Target, a lipocalin-like domain-containing protein from Dothideomycetes: MVNSHAILKALAGTYALINTTTLYNGVPGKDTEFGANPAGQLIYTESGYVSVVITDAANTTLSFAGPLYIDTDVPSNKIAGQLFYGPIVASDYPGLIGSKEHTKYDVVVSDGRIGFPHGTRILSTQSLGHNGTEELAVWRSID

Starting binder, a 92-residue miniprotein: MIVYIVLTYKDGDERWLPAQLDDDDPDDFLLFVMARLKNNDDDDDFELSSISAKIYDDDGKLLAEGTLDVDDGDDLYDDAEEMIDKLLKKVQ

Modelled complex:
């Protein structure tokens, strides 16, 4: 039985972007959407909301905000699973407003030996975009 | 050059993880894989079957890849690190 509130509580926090890239039809493209040194922040709330901003030196930006909820049709728990963003209420991509974004997540907690302070949550997200694209990202907790 | 770690679960689902290489040390993002393997022992719902590393050039051409079968290894942390180190040496 999936406990969505417990999962949201476990995921909730503020995360800084470590790395991101885009797959085009399952293949990494030669032009990543966000360049070599992207910066970004992701916020999940316990009450079920998400905010994301990613930008890079090439001035490509992705931003969106909206509801966040756990996909209960698949095995989801505090460590791994799937979730949705949406309906998106704000974005710099007008085509995202009103849409839902399906995202796979994995979370690990650093024990201090993996290059991050003990207790840092390292979050991996993999979401489908438009036209056969997928956005891959790795984040670290900062709160 | 771009390195991806691909986690394949026993149900066939995949997680693609972008990795960023440190000039002086093993890839810090590879360490997400090591921490995930540690969590795998505690997670009955998400069992890994394999770990792959794929190295692409800036044009999206695959330069090197390797796969580690999770069931074949006794020390997957060391085996994965060694595999990735060997692949990086091949392309550099």
């Amino acid at each position: 039985m999936v406990n969505s509130h417990a999962i949201l509580k476990a995921l909730a926090g503020t995360y800084a972007l470590i790395n991101t890239t885009t797959l085009y039809n399952g293949v990494p493209g030669k032009d990543t959407e966000f360049g070599a040194n992207p910066a970004g922040q992701l916020i999940y709330t316990e009450s079920g909301y998400v905010s994301v901003v990613i930008t890079d030196a090439a001035n490509t930006t992705l931003s969106f905000a909206g509801p966040l909820y756990i996909d209960t049709d698949v095995p989801s728990n505090k460590i791994a699973g799937q979730l949705f963003y949406g309906p998106i209420v704000a974005s710099d991509y007008p085509g995202l407003i009103g849409s839902k974004e399906h995202t796979k997540y994995d979370v690990v907690v650093s024990d201090g030996r993996i290059g991050f302070p003990h207790g840092t949550r390292i979050l991996s997200t993999q979401s489908l975009g438009h036209n056969g694209t997928e956005e891959l990202a790795v984040w670290r907790s900062i709160d | 050059m771009i390195v991806y770690i691909v986690l394949t679960y026993k149900d066939g689902d995949e997680r693609w993880l972008p990795a960023q290489l440190d000039d002086d040390d093993p890839d810090d993002f590879l360490l997400f894989v090591m921490a995930r393997l540690k969590n795998n022992d505690d997670d009955d719902d998400f069992e890994l079957s394999s770990i792959s590393a794929k190295i692409y050039d800036d044009d999206g051409k695959l330069l090197a890849e390797g796969t580690l079968d999770v069931d074949d290894g006794d020390d997957l942390y060391d085996d994965a690190e060694e595999m990735i180190d060997k692949l990086l040496k091949k392309v550099q």

The site lies mainly on the target's β-strands and nearby loops. The binder's second strand runs past target Lys104, Asp106, Gln126 and Leu136, while its first helix rests on target Val108, Ile114 and Ile122. All structures and binding effects here are model predictions, not experimental findings. Substitutions are always in the binder, and each variant is built on and compared with the current lead, initially the starting design.

Problem. Tyr9, in the first strand, hydrogen-bonds to target Asp106, and Pro18, in the second, packs against target Asn19, Thr21, Leu136 and Val138. What happens with phenylalanine in place of Tyr9 and alanine in place of Pro18?

Solution. The pair is predicted to be neutral, and the lead stays. Phe9 has no lasting contact, and Ala18 only grazes target Asn19 and Val138. The binder shifts, and new packing on target Ile114 and Ile79 may offset the losses.

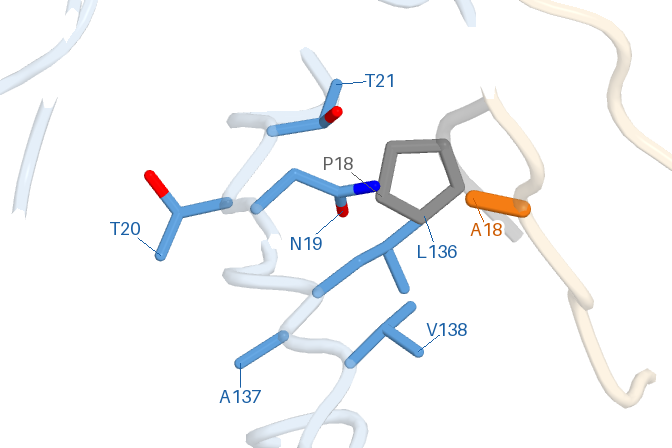
Alanine in place of Pro18 near target Asn19, Thr21, Leu136 and Val138, with the old side chain gray, the new one orange and target residues blue. Only one of the repeated predictions is pictured each time, with dashes for its possible hydrogen bonds; the description keeps to bonds found in a majority of the models.

Problem. Arg15, in the second strand, forms a salt bridge with target Asp106, hydrogen-bonds to the target's Gly81 backbone and lies against its like-charged Lys104. How does glutamate in place of Arg15 fare, with threonine in place of Pro18?

Solution. The variant ranks far lower and is dropped. No reliable pose emerges. An acid facing target Asp106 plausibly turns attraction into repulsion, though Thr18 may share the blame.

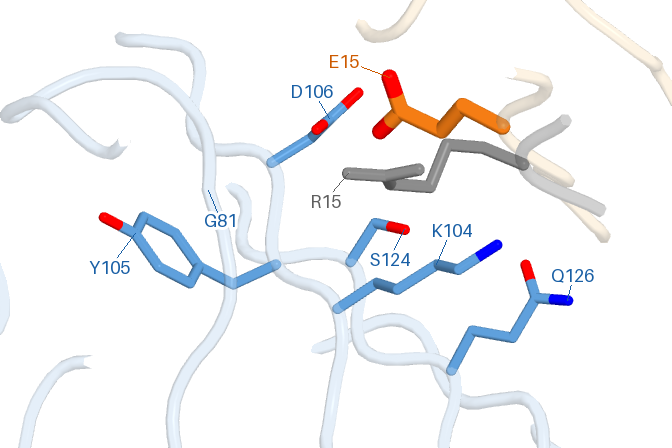
Glutamate in place of Arg15, overlaid on the earlier pose near target Gly81, Lys104 and Asp106.

Problem. Phe46, in a loop, packs against target Pro75, Asn77, Ala80 and Gly81. What about isoleucine in place of Phe46, with aspartate in place of the salt-bridging Arg15?

Solution. This pair comes out behind in the prediction and is set aside. Again the binder cannot be placed with confidence. Both acidic replacements suggest that target Asp106 prefers a positive partner, but neither is tested alone.

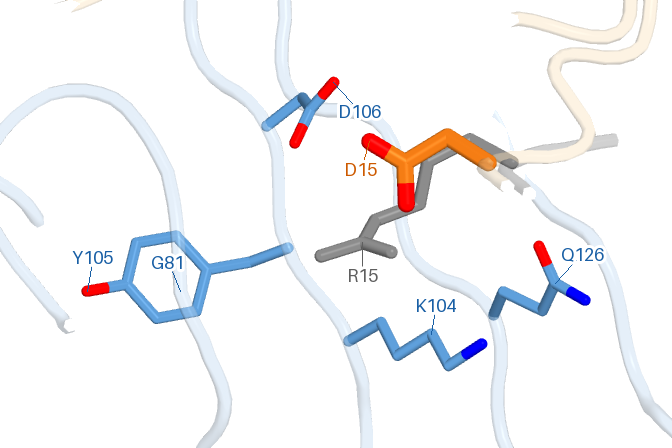
Aspartate in place of Arg15, overlaid on the earlier pose near target Gly81, Lys104 and Asp106.

Problem. What does arginine in place of Tyr9, a hydrogen-bond partner of target Asp106, do?

Solution. It is predicted to be tolerated, without gain, so the lead is unchanged. Arg9 finds no steady partner, and in the shifted pose binder Arg36 hydrogen-bonds to target Ser124. As with phenylalanine, the tyrosine's bond appears dispensable.

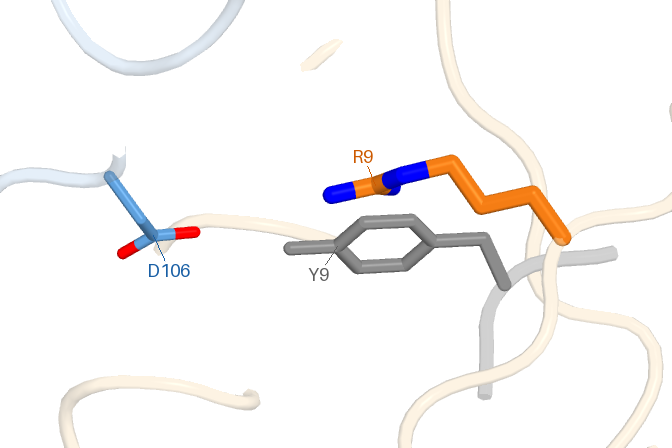
Arginine in place of Tyr9, shown with target Asp106.

Problem. Gly60, in a loop, only brushes target Val27 and Pro28. What follows from tyrosine in place of Gly60?

Solution. The variant ranks higher and becomes the current lead. Tyr60 packs against target Thr21, Pro28, Gly29 and Lys30. Its broad ring probably covers surface that glycine leaves bare, outweighing the loss of the Tyr9 hydrogen bond and of helix packing on target Ile114.

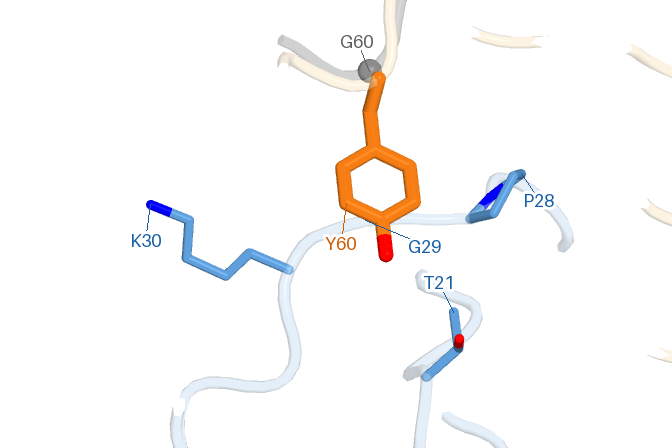
Tyrosine in place of Gly60 beside target Thr21, Pro28, Gly29 and Lys30, with the old binder overlaid on the new pose.

Problem. Trp16, in the second strand, packs on target Leu23, Pro28 and Leu136, and its backbone hydrogen-bonds to target Gln126. What is the effect of lysine in place of Trp16?

Solution. Lysine is predicted to be advantageous and is carried forward. It keeps the backbone bond, lies along target Gln126, Glu134 and Leu136, and forms a salt bridge with Glu134. A nonpolar stem with a positive tip likely suits this border between hydrophobic and acidic surface.

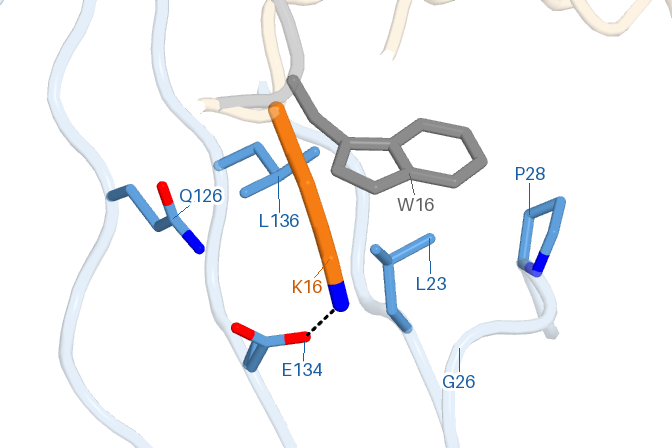
Lysine in place of Trp16 among target Leu23, Pro28, Gln126, Glu134 and Leu136.

Problem. Gln20, in a loop, hydrogen-bonds through its backbone to target Asn19. How does lysine in place of Gln20 compare?

Solution. The two rank about level, and glutamine stays. Lysine makes the same bond, presumably because it requires no particular side chain.

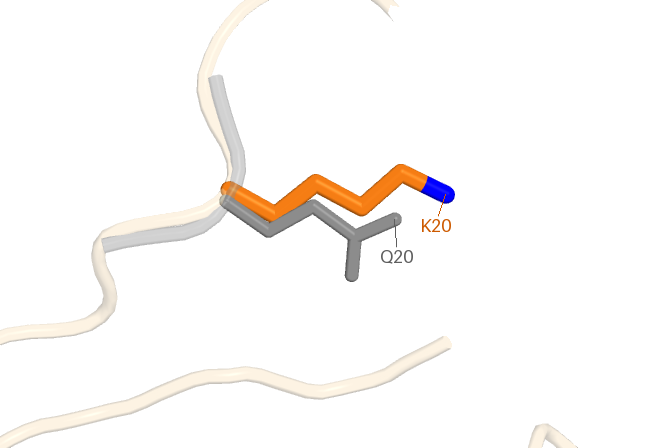
Lysine in place of Gln20, with no target residue near enough to draw.

Problem. In the first helix, Asp28 packs on target Ile114 and Leu31 on target Arg113. What happens with asparagine in place of both Asp28 and Leu31?

Solution. The variant comes out ahead in the prediction and takes the lead. Both packing contacts persist, and Asn31 adds a hydrogen bond to the target's Arg113 backbone. Binder Phe32 now reaches target Ile114, and binder Asn40 bonds to target Asn77. The new bonds may help, as may removing a charge beside a hydrophobic residue, but the substitutions cannot be credited separately.

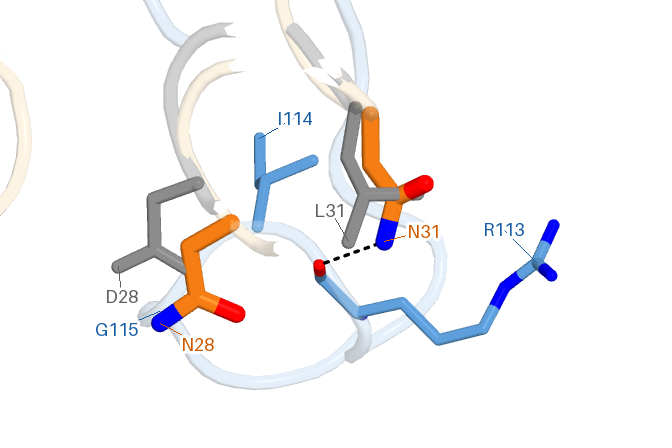
Asparagines in place of Asp28 and Leu31 beside target Arg113, Ile114 and Gly115.

Problem. Leu21, in a loop, rests against target Phe116. What does isoleucine in place of Leu21 change?

Solution. The swap is predicted to be neutral and is not kept. Ile21 has no steady contact, and binder Gln20 loses its backbone bond to target Asn19, so these contacts seem to contribute little here.

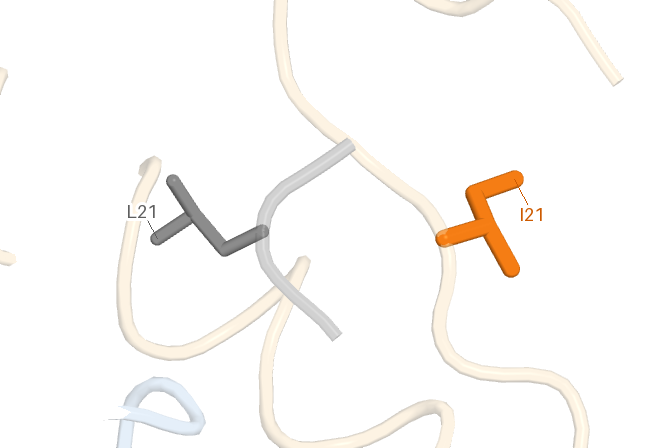
Isoleucine in place of Leu21, with the old binder overlaid on the new pose and no target residue within drawing range.

Problem. Phe32, in the first helix, packs against target Val108, Ile114 and Ile122. How does isoleucine in place of Phe32 fare?

Solution. It is predicted to be severely damaging, and phenylalanine stays. Ile32 touches only target Ile114, and binder Asn40 loses its contacts with target Asn77 and Ile79. The smaller, branched side chain probably cannot span this hydrophobic patch as the ring does.

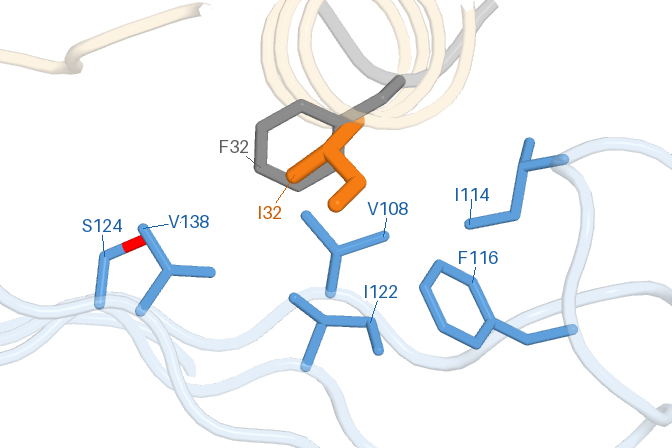
Isoleucine in place of Phe32, facing target Val108, Ile114 and Ile122.

Problem. Asp27, in the same helix, is in only glancing contact with target Arg113. What about asparagine in place of Asp27?

Solution. The ranking hardly moves, and the lead stands. Asn27 is just as loosely engaged, suggesting that the charge here matters little.

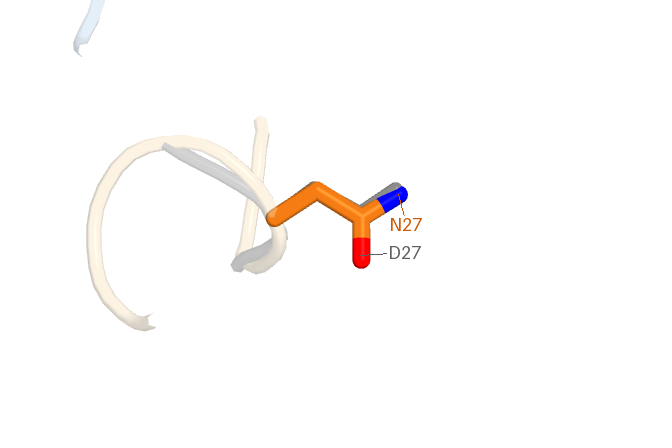
Asparagine in place of Asp27, with no target residue close enough to show.

Problem. Glu14, in the second strand, hydrogen-bonds through its backbone to target Lys104, as Gln20 does to target Asn19. What comes of glutamine in place of Glu14 and glutamate in place of Gln20?

Solution. The exchange is predicted to be tolerated but is not adopted. Both bonds survive, as expected of main-chain contacts, and binder Arg15 gains packing on target Asp106 without lifting the rank.

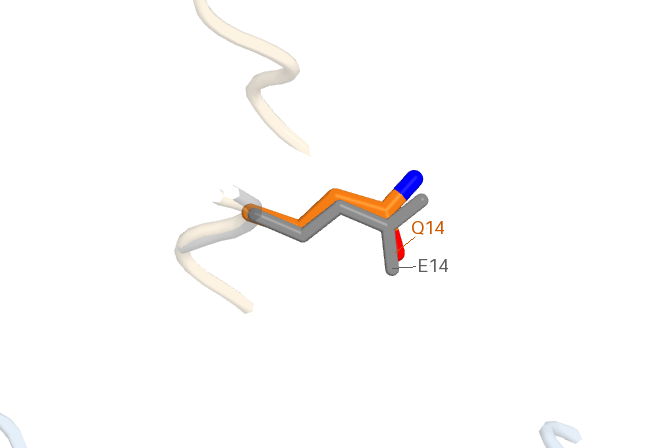
Glutamine in place of Glu14, with no target residue in drawing range.

Problem. In the second strand, Asp13 forms a salt bridge with target Lys104, while Leu17 has no steady contact. What happens with tyrosine in place of Asp13 and isoleucine in place of Leu17?

Solution. The variant ranks lower and is discarded. Neither new residue engages the target, the pose shifts, and binder Glu14 and Arg15 lose their hydrogen bonds to target Lys104 and Gly81. Removing the salt bridge may loosen this end of the strand, although Ile17 could also contribute.

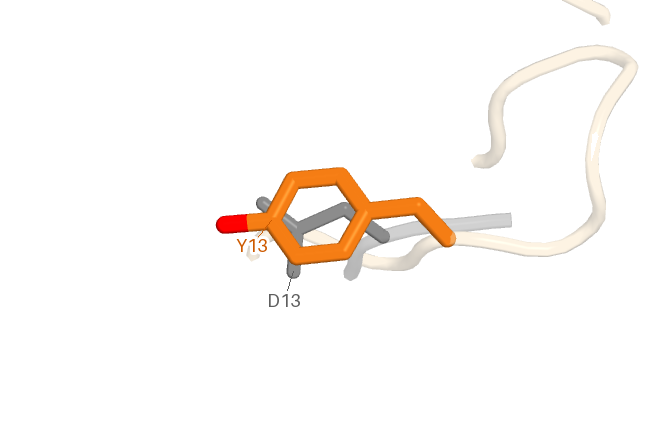
Tyrosine in place of Asp13, with the old binder overlaid on the new pose and no target residue near enough to draw.

Problem. Ala19, in the second strand, has no lasting target contact, and Gln20 has its backbone bond to target Asn19. How do isoleucine in place of Ala19 and lysine in place of Gln20 fare together?

Solution. The pair is predicted to be beneficial and enters the lead. Lys20 packs on target Asn19, which now hydrogen-bonds to the backbone of binder Pro18, and binder Leu17 packs on target Asp106. Ile19 has no steady contact itself. Since Lys20 alone was neutral in an earlier lead, the strand-favoring isoleucine may help indirectly, but it is never tested alone.

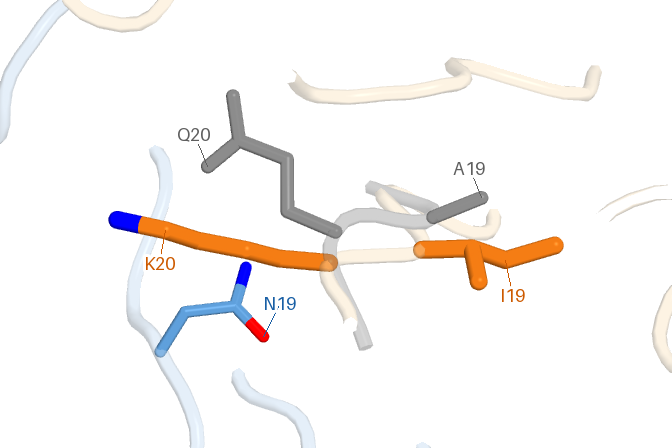
Isoleucine in place of Ala19 and lysine in place of Gln20, near target Asn19.

Problem. Asp59, in a loop, forms a salt bridge with target Lys30. What is the effect of leucine in place of Asp59?

Solution. Leucine is predicted to be deleterious and is left out. It finds no stable partner, binder Tyr60 loses a hydrogen bond to target Thr21, and binder Pro18 loses contacts with target Asn19 and Val138. The salt bridge probably helps hold this loop in position.

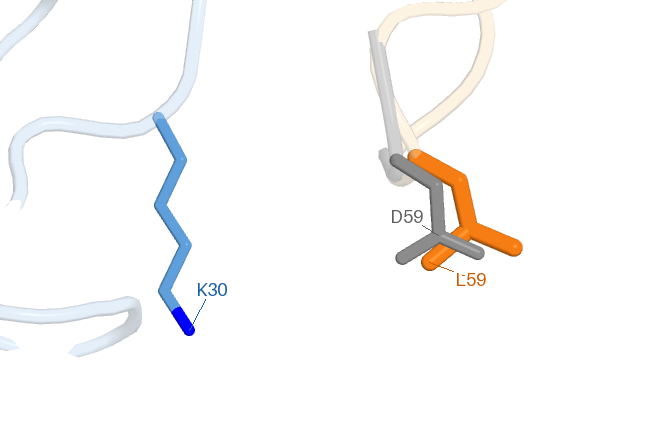
Leucine in place of Asp59, shown with target Lys30.

Problem. Glu14 has its backbone bond to target Lys104, and Phe32 covers target Val108, Ile114 and Ile122. What about aspartate in place of Glu14 with leucine in place of Phe32?

Solution. The variant comes out far behind in the prediction, and the lead holds. Asp14 adds a salt bridge to target Lys104 and a hydrogen bond to target Gln126, but Leu32 reaches only target Ile114, and binder Arg15 loses contacts. The resemblance to Ile32 points to the missing ring, though Asp14 may play a part.

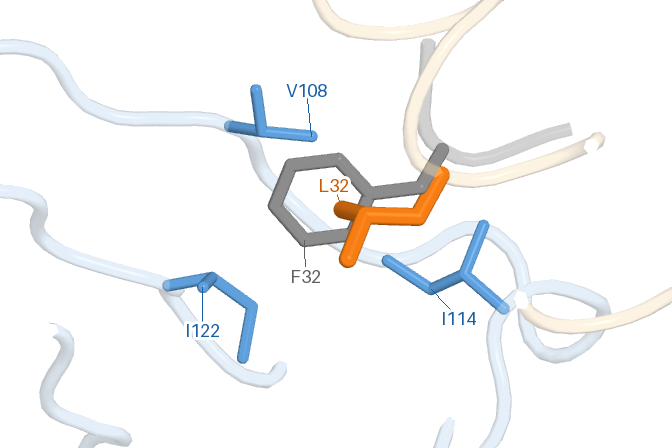
Leucine in place of Phe32, facing target Val108, Ile114 and Ile122.

Problem. Leu17 now packs against target Asp106. How does threonine in place of Leu17 compare?

Solution. Threonine ranks higher and joins the current lead. It packs on target Ser124 and hydrogen-bonds to it. A small hydroxyl-bearing residue, well suited to strands, likely matches this polar spot better than leucine does.

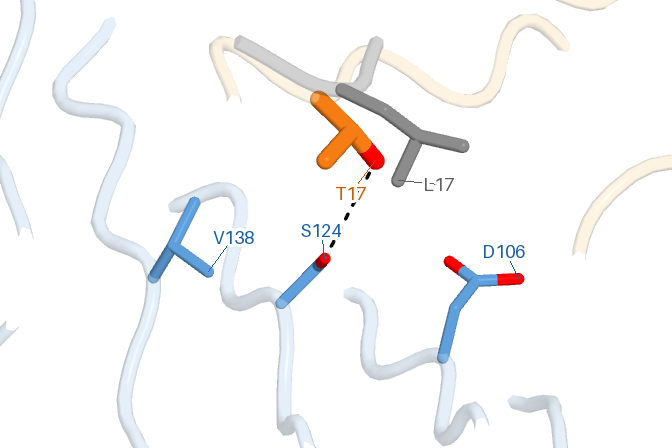
Threonine in place of Leu17 near target Asp106, Ser124 and Val138.

Problem. Asp45, in a loop, packs against target Pro75. What follows from arginine in place of Asp45?

Solution. The substitution is predicted to be damaging, so aspartate remains. Arg45 keeps the packing and adds a hydrogen bond to the target's Pro75 backbone, but binder Asn40, Phe46 and Pro18 lose contacts with target Asn77, Ala80 and Val138, respectively. The longer side chain may unsettle the loop, though the contacts do not clearly explain the result.

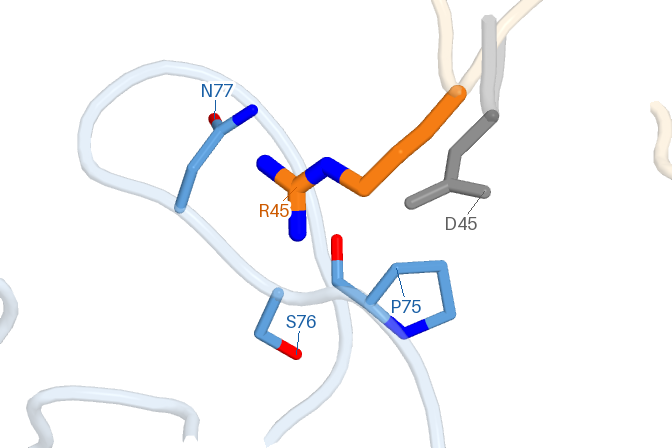
Arginine in place of Asp45 beside target Pro75, Ser76 and Asn77.

The best design carries Lys16, Thr17, Ile19, Lys20, Asn28, Asn31 and Tyr60. It ranks far higher than the start, and its interface is predicted with confidence.

Final binder: MIVYIVLTYKDGDERKTPIKLDDDDPDNFLNFVMARLKNNDDDDDFELSSISAKIYDDDYKLLAEGTLDVDDGDDLYDDAEEMIDKLLKKVQ

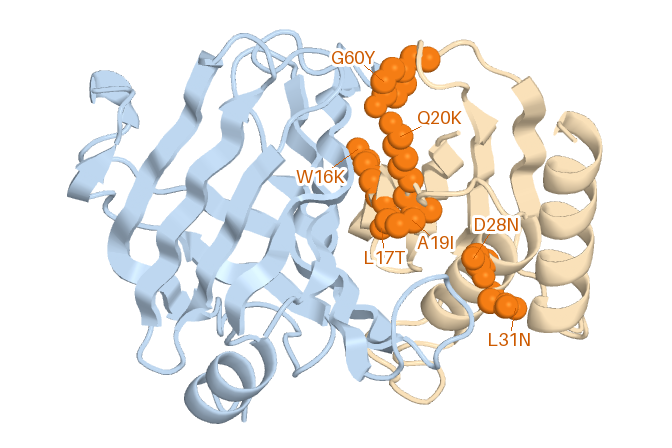
The final complex, with the target pale blue, the binder pale orange and side chains that differ from the start as orange spheres.

Against this target, the predictions favor aromatic rings at two binder positions: phenylalanine at 32, across target Val108, Ile114 and Ile122, and tyrosine at 60, over target Thr21 and Pro28 to Lys30. They also favor matched polar partners: binder Lys16 for target Glu134, binder Thr17 for target Ser124, and binder Asp59 for target Lys30. Evidence from paired substitutions, which is less certain, supports keeping binder Asp13 opposite target Lys104 and binder Arg15 opposite target Asp106. It likewise supports the binder's asparagines at 28 and 31, along the target's Arg113–Ile114 loop, and its Ile19 together with Lys20.

Binder positions 9, 20, 21 and 27 appear forgiving of the residues tried. The predictions argue against smaller aliphatic side chains at 32, leucine at 59, arginine at 45 and, probably, acids at 15. An added hydrogen bond or salt bridge need not improve predicted binding when neighboring contacts are lost.